# Shaping a minibinder for Cmr5

The surface this binder covers on Cmr5, a CRISPR type III-B/RAMP module-associated protein from Gammaproteobacteria, has two main parts. One is an N-terminal helix lined with aromatic and aliphatic side chains. The other is a hydrophobic patch formed by later helices and bordered by a partly acidic loop.

Target sequence: MSIWKELYDIFDKERSRWQQSSASKQAIAFELKANLGFLADALSSGLSQSAIASGLECSIFEAKLKEGAALTALNRRKVTLTFIGEFSEFAKYVGKENDALVENAYSKIKSLQKLVAAEPNKSHDLRIKSLFRFLVFLVAHLEEQPLSRTSAKKAEG

Starting binder, 76 residues: MEKILKRFEPAIKSPFGFLPIFERAKKRVEKNPNFSEEEKKEIREFLKLAKKLYYEIRRKDFSKYLNALEKLSDNN

All structures and effects described here come from computer prediction, not measurement. Each candidate is built on the reference, the best design so far, and compared with it. Residues belong to the binder unless marked as the target's.

## 1. A11F + F62L

What does A11F + F62L do to the starting design?

Result: It gives a far better predicted binder, which becomes the reference. Ala11 met only target Phe11, while the new ring also reaches target Tyr8, Asp12 and Arg15, plausibly burying more surface. Leu62 keeps target Ala140 but trades target Leu36, Val136 and Val139 for Gln145. Either change could be responsible.

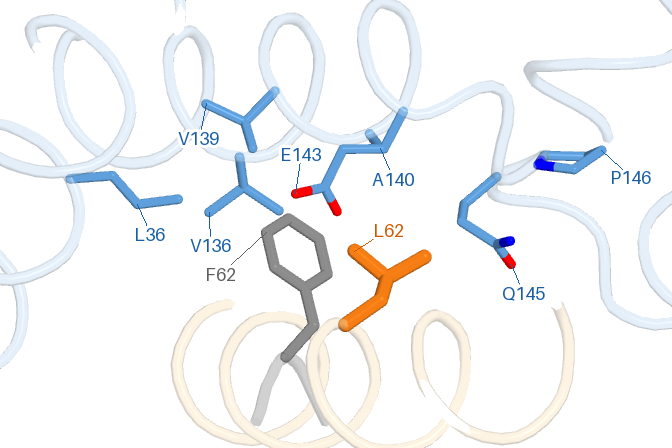
F62L, with the old side chain gray, the new one orange, and target residues including Val136, Ala140 and Gln145 blue. Dashes in these pictures mark polar contacts in a single prediction; the text goes by what most predictions agree on, which may be fewer bonds.

## 2. P20Y + F35N

How does P20Y + F35N compare?

Result: Predicted binding is about the same, and the reference stays. Tyr20 lies against target Trp18 as proline did. In a binder loop, Asn35 only grazes target Ile3 and Glu6 and loses target Ile10, at no clear net cost.

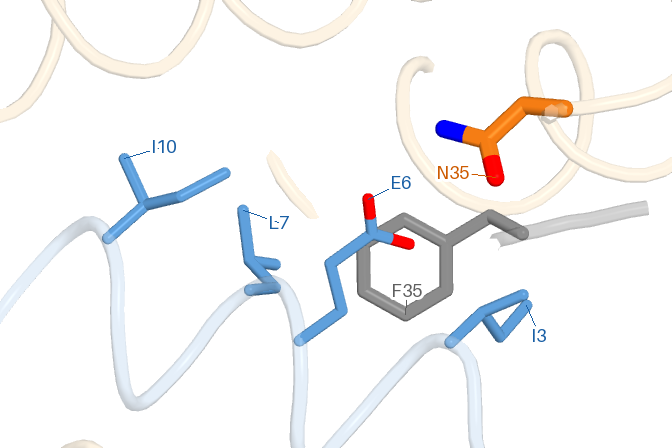
F35N beside target Ile3, Glu6, Leu7 and Ile10.

## 3. E23R + A68L

What follows from E23R + A68L?

Result: This is a better predicted binder, and both changes carry forward. Glu23 had no steady partner, whereas Arg23 forms a salt bridge with target Glu144. Leu68 keeps alanine's contact with target Phe132 and extends to target Ala40. Charge pairing and fuller packing may both contribute.

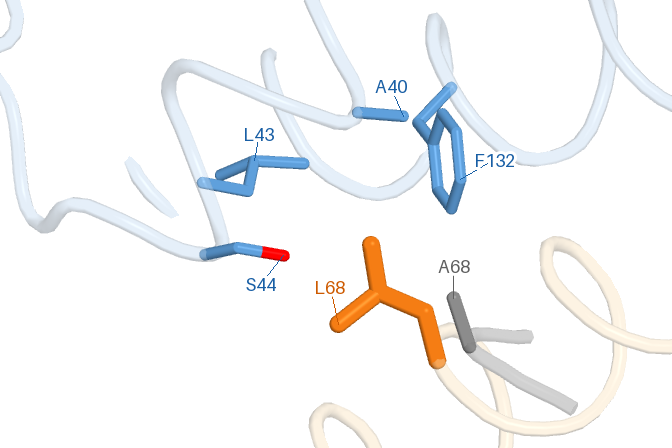
A68L among target Ala40, Leu43, Ser44 and Phe132.

## 4. F11R

What happens with F11R, in the binder's first helix?

Result: The candidate is a poorer predicted binder. Arginine retains target Tyr8 and Phe11 and pairs with target Asp12, but brings its positive charge near target Arg15. An uncharged ring seems to suit this site better.

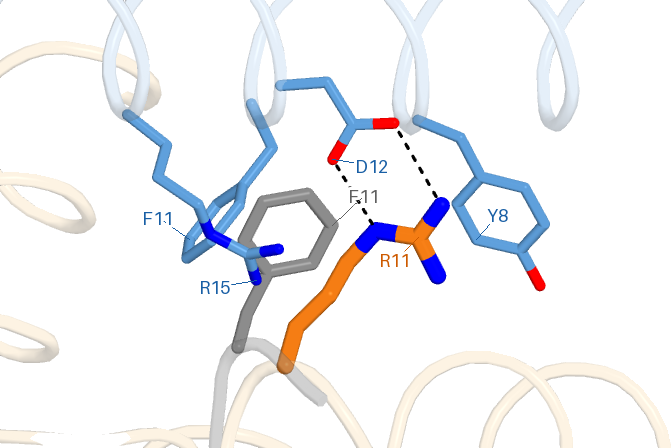
F11R facing target Tyr8, Phe11, Asp12 and Arg15.

## 5. I43Y

How does the binder's third helix take I43Y?

Result: A far poorer predicted binder emerges. Ile43 rested on target Leu7, and tyrosine adds target Ile3 and Trp4. However, Pro20 and Ile21 lose target Trp18, and Phe35 loses target Ile10, suggesting that the bulky ring shifts the target helix.

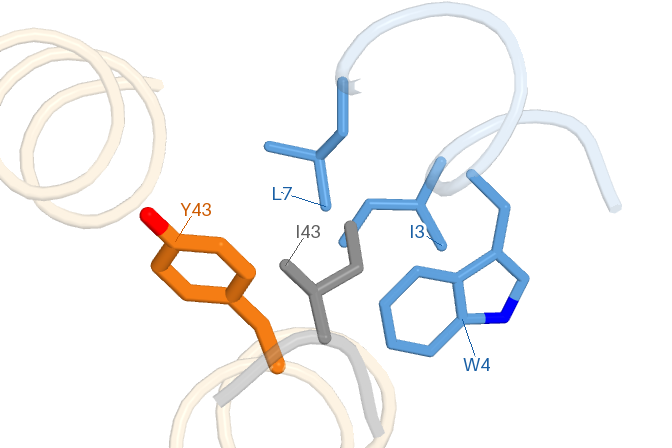
I43Y next to target Ile3, Trp4 and Leu7.

## 6. I12F + E39D

What is the effect of I12F + E39D?

Result: Predicted binding is essentially unchanged, and neither change is kept. Position 12 has no steady target contact with either side chain, and Asp39 meets target Ile3 as glutamate did.

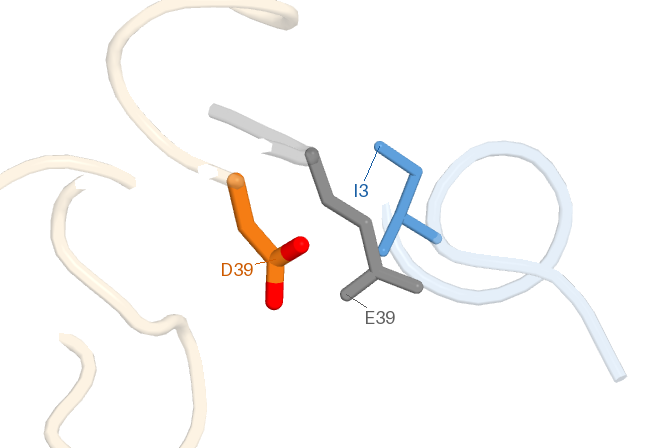
E39D beside target Ile3.

## 7. Y55K + L68A

Where does Y55K + L68A lead?

Result: It makes a poorer predicted binder. Lys55 keeps the backbone hydrogen bond to target Gln145 but lacks tyrosine's contacts with target Ala155 and Glu156. Returning to Ala68 gives up target Ala40. Lost packing at either site could explain the decline.

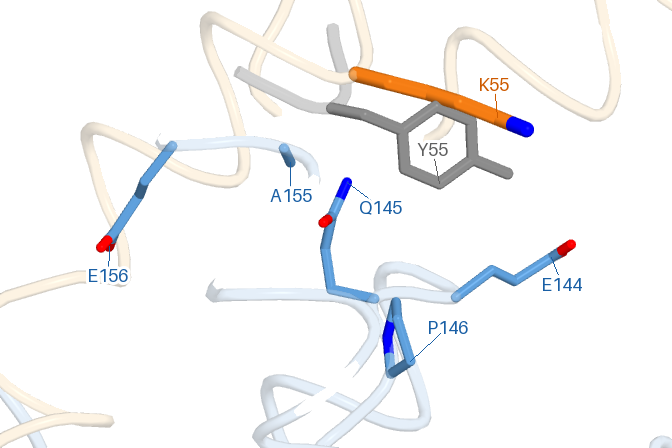
Y55K near target Gln145, Ala155 and Glu156.

## 8. F8H

What does F8H do in the binder's first helix?

Result: This candidate is a far poorer predicted binder. Phe8 nestles among target Leu7, Tyr8 and Phe11, but the smaller, more polar histidine retains only target Tyr8. The binder's Phe11 also loses target Tyr8 and Asp12, so Phe8 may help seat its neighbor.

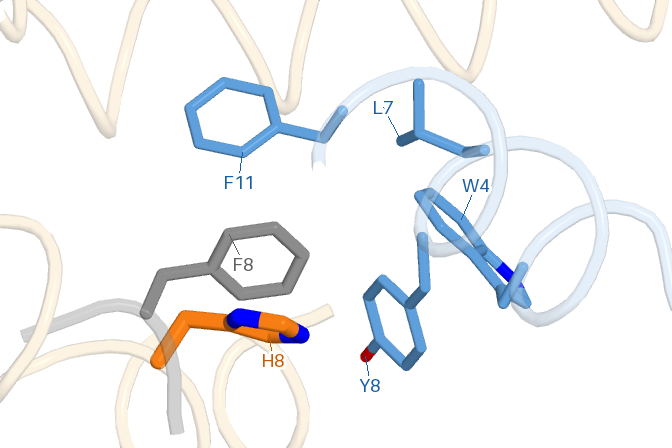
F8H with target Trp4, Leu7, Tyr8 and Phe11.

## 9. R7K

How does R7K, a swap of positive side chains, fare?

Result: It yields a better predicted binder and the new reference. Arg7 leaned on target Tyr8, which lysine only brushes. Elsewhere, Asp61 gains a salt bridge with target Lys33, and Asn76 loses a hydrogen bond to target Lys129. The local contacts do not explain the improvement.

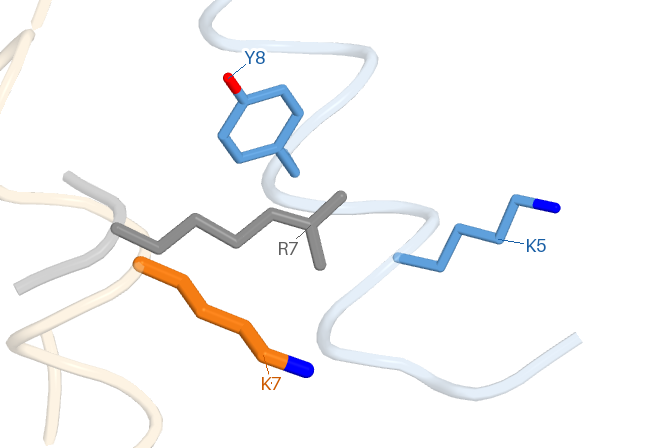
R7K beside target Lys5 and Tyr8.

## 10. F8A + L19F

What comes of F8A + L19F?

Result: The pair gives a far poorer predicted binder. Ala8 holds none of the ring's target contacts, while Phe19 lies against target Glu144 as leucine did. Given the effect of F8H alone, position 8 is the likelier cause.

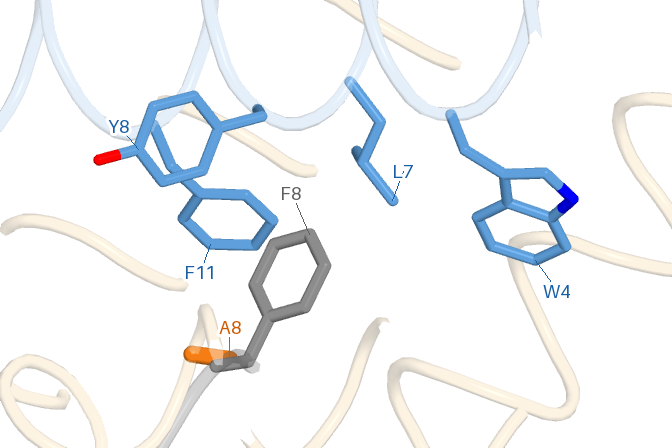
F8A opposite target Trp4, Leu7, Tyr8 and Phe11.

## 11. F8D + K52H

How does F8D + K52H compare with the reference?

Result: It is a far poorer predicted binder. Asp8 scarcely reaches target Tyr8 and loses target Leu7 and Phe11, as might be expected of a short, charged group on a hydrophobic surface. His52 replaces lysine's packing against target Glu156 with a hydrogen bond.

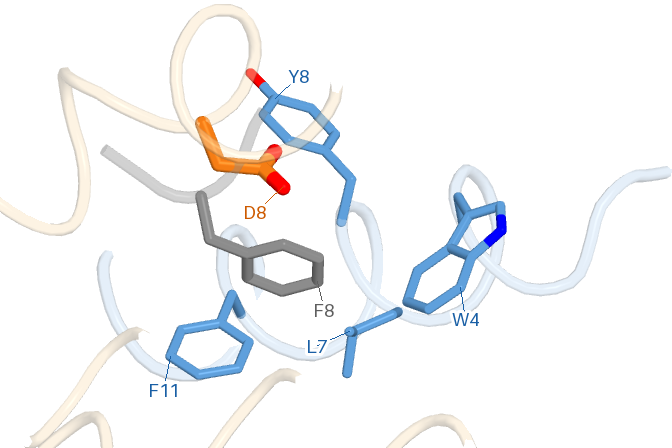
F8D near target Trp4, Leu7, Tyr8 and Phe11.

## 12. V29I + E42F

What does V29I + E42F bring?

Result: The outcome is a poorer predicted binder. Ile29 sits more fully against target Leu7 and Ile10 than valine did. Glu42 contacted target Ile3 and Trp4, but Phe42 merely skims the latter. Pro15 and Phe16 also lose target Phe30, so the added bulk may disturb the wider fit.

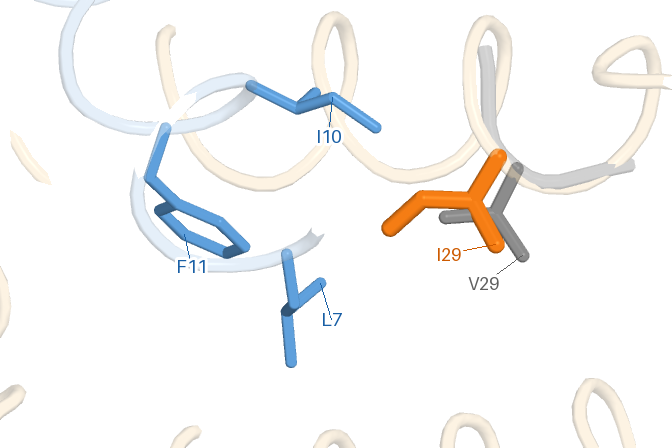
V29I alongside target Leu7, Ile10 and Phe11.

## 13. F8L + A25L

What happens with F8L + A25L?

Result: Together they make a far poorer predicted binder. Leu8 keeps only target Phe11, although Leu25 adds target Leu7 and Ile10 to alanine's contact with target Phe11. Read with the other position 8 variants, this suggests the site needs a large ring as well as hydrophobicity.

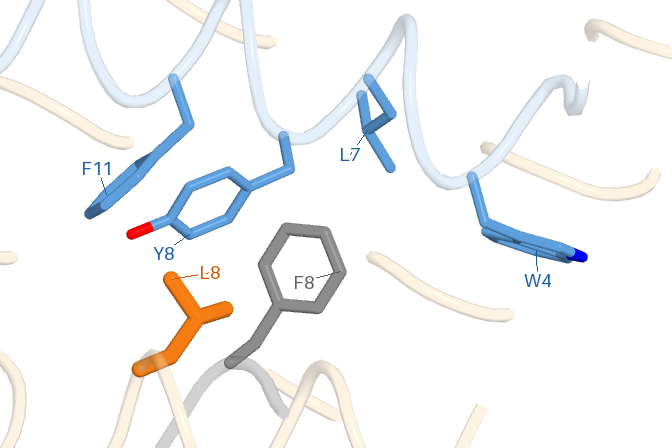
F8L among target Trp4, Leu7, Tyr8 and Phe11.

## 14. R24Q

How does the binder's second helix take R24Q?

Result: Predicted binding holds about level, and the reference stays. Glutamine still touches target Glu14 but loses the salt bridge. It also removes a positive charge near target Arg17, so the effects may cancel.

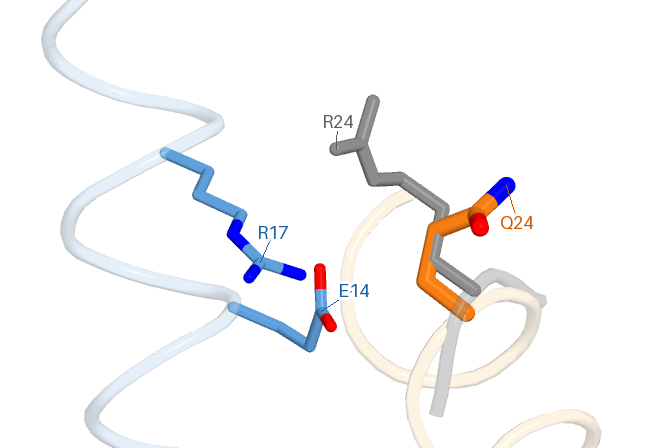
R24Q beside target Glu14 and Arg17.

## 15. R23A

What is the effect of R23A?

Result: Alanine makes a poorer predicted binder. The salt bridge to target Glu144 disappears, and Ala23 finds no steady partner. This lone change supports a real contribution from Arg23 in the model, probably through that charge pair.

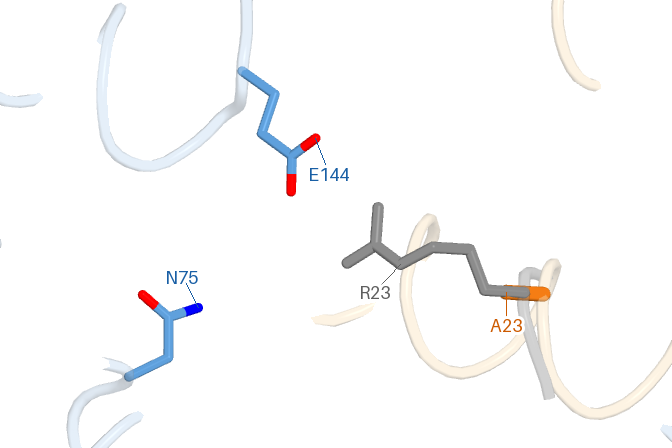
R23A near target Asn75 and Glu144.

## 16. I4A + L72V

Where does I4A + L72V lead?

Result: The candidate is a far poorer predicted binder. Ala4 still meets target Trp4, though with less surface to offer. Val72 stays against target Lys129 and adds a backbone hydrogen bond to it, but loses target Phe132. Reduced cover of either aromatic ring could be responsible.

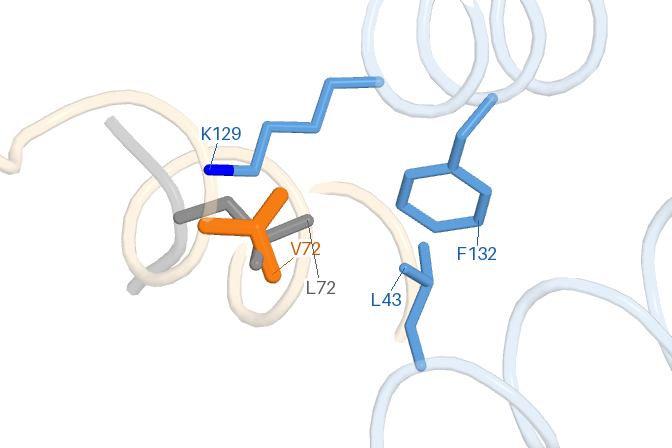
L72V with target Leu43, Lys129 and Phe132.

## 17. L62H

What does L62H do in the binder's third helix?

Result: It produces a poorer predicted binder. Histidine keeps target Gln145 and Leu147 and hydrogen bonds to the backbone of target Pro146, but loses target Ala140. Both leucine and the original phenylalanine reached that alanine, hinting that nonpolar packing matters more here.

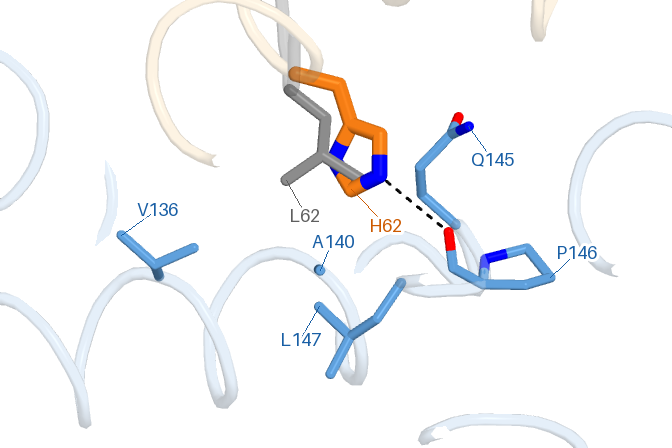
L62H among target Ala140, Gln145, Pro146 and Leu147.

## 18. R28E

How does the charge reversal R28E fare?

Result: Predicted binding is much the same, and the change is not kept. Contact with target Ile10 survives. The salt bridge with target Glu14 becomes a meeting of like charges, perhaps offset by removing the repulsion from target Arg17.

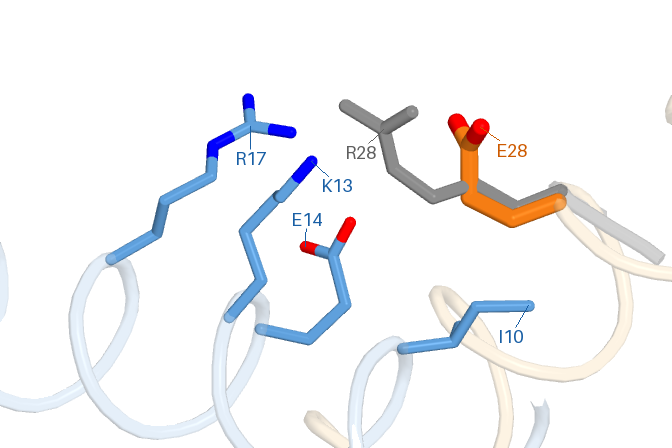
R28E beside target Ile10, Lys13, Glu14 and Arg17.

## The final design

Candidate 9 ranks highest. It carries R7K + A11F + E23R + F62L + A68L and is a far better predicted binder than the start, with a confidently modelled interface.

Final sequence: MEKILKKFEPFIKSPFGFLPIFRRAKKRVEKNPNFSEEEKKEIREFLKLAKKLYYEIRRKDLSKYLNLLEKLSDNN

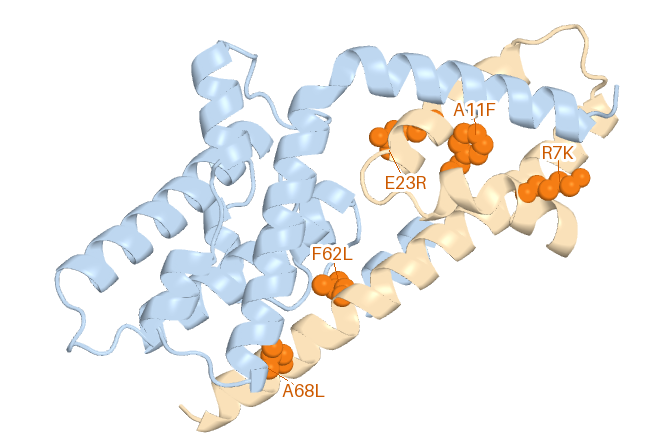
The final complex, with the target pale blue, the binder pale orange, and side chains that differ from the start as orange spheres.

## What this target wants

Along the target's N-terminal helix, the predictions favor phenylalanine at binder positions 8 and 11, against target Tyr8 and Phe11. Every candidate that replaces Phe8 falls far behind. Isoleucine is strongly preferred to tyrosine at position 43.

On the other patch, they favor leucine over histidine at position 62, and Arg23 opposite target Glu144. Sizeable aliphatic side chains also appear useful at positions 68 and 72, around target Phe132, and at position 4, against target Trp4, though that evidence comes from paired changes. Charge matters little at positions 24 and 28, near the target's oppositely charged Glu14 and Arg17.

The predictions argue against shrinking the hydrophobic anchors, crowding the target's N-terminal helix near position 43, or trading nonpolar packing at positions 11 and 62 for a salt bridge or hydrogen bond.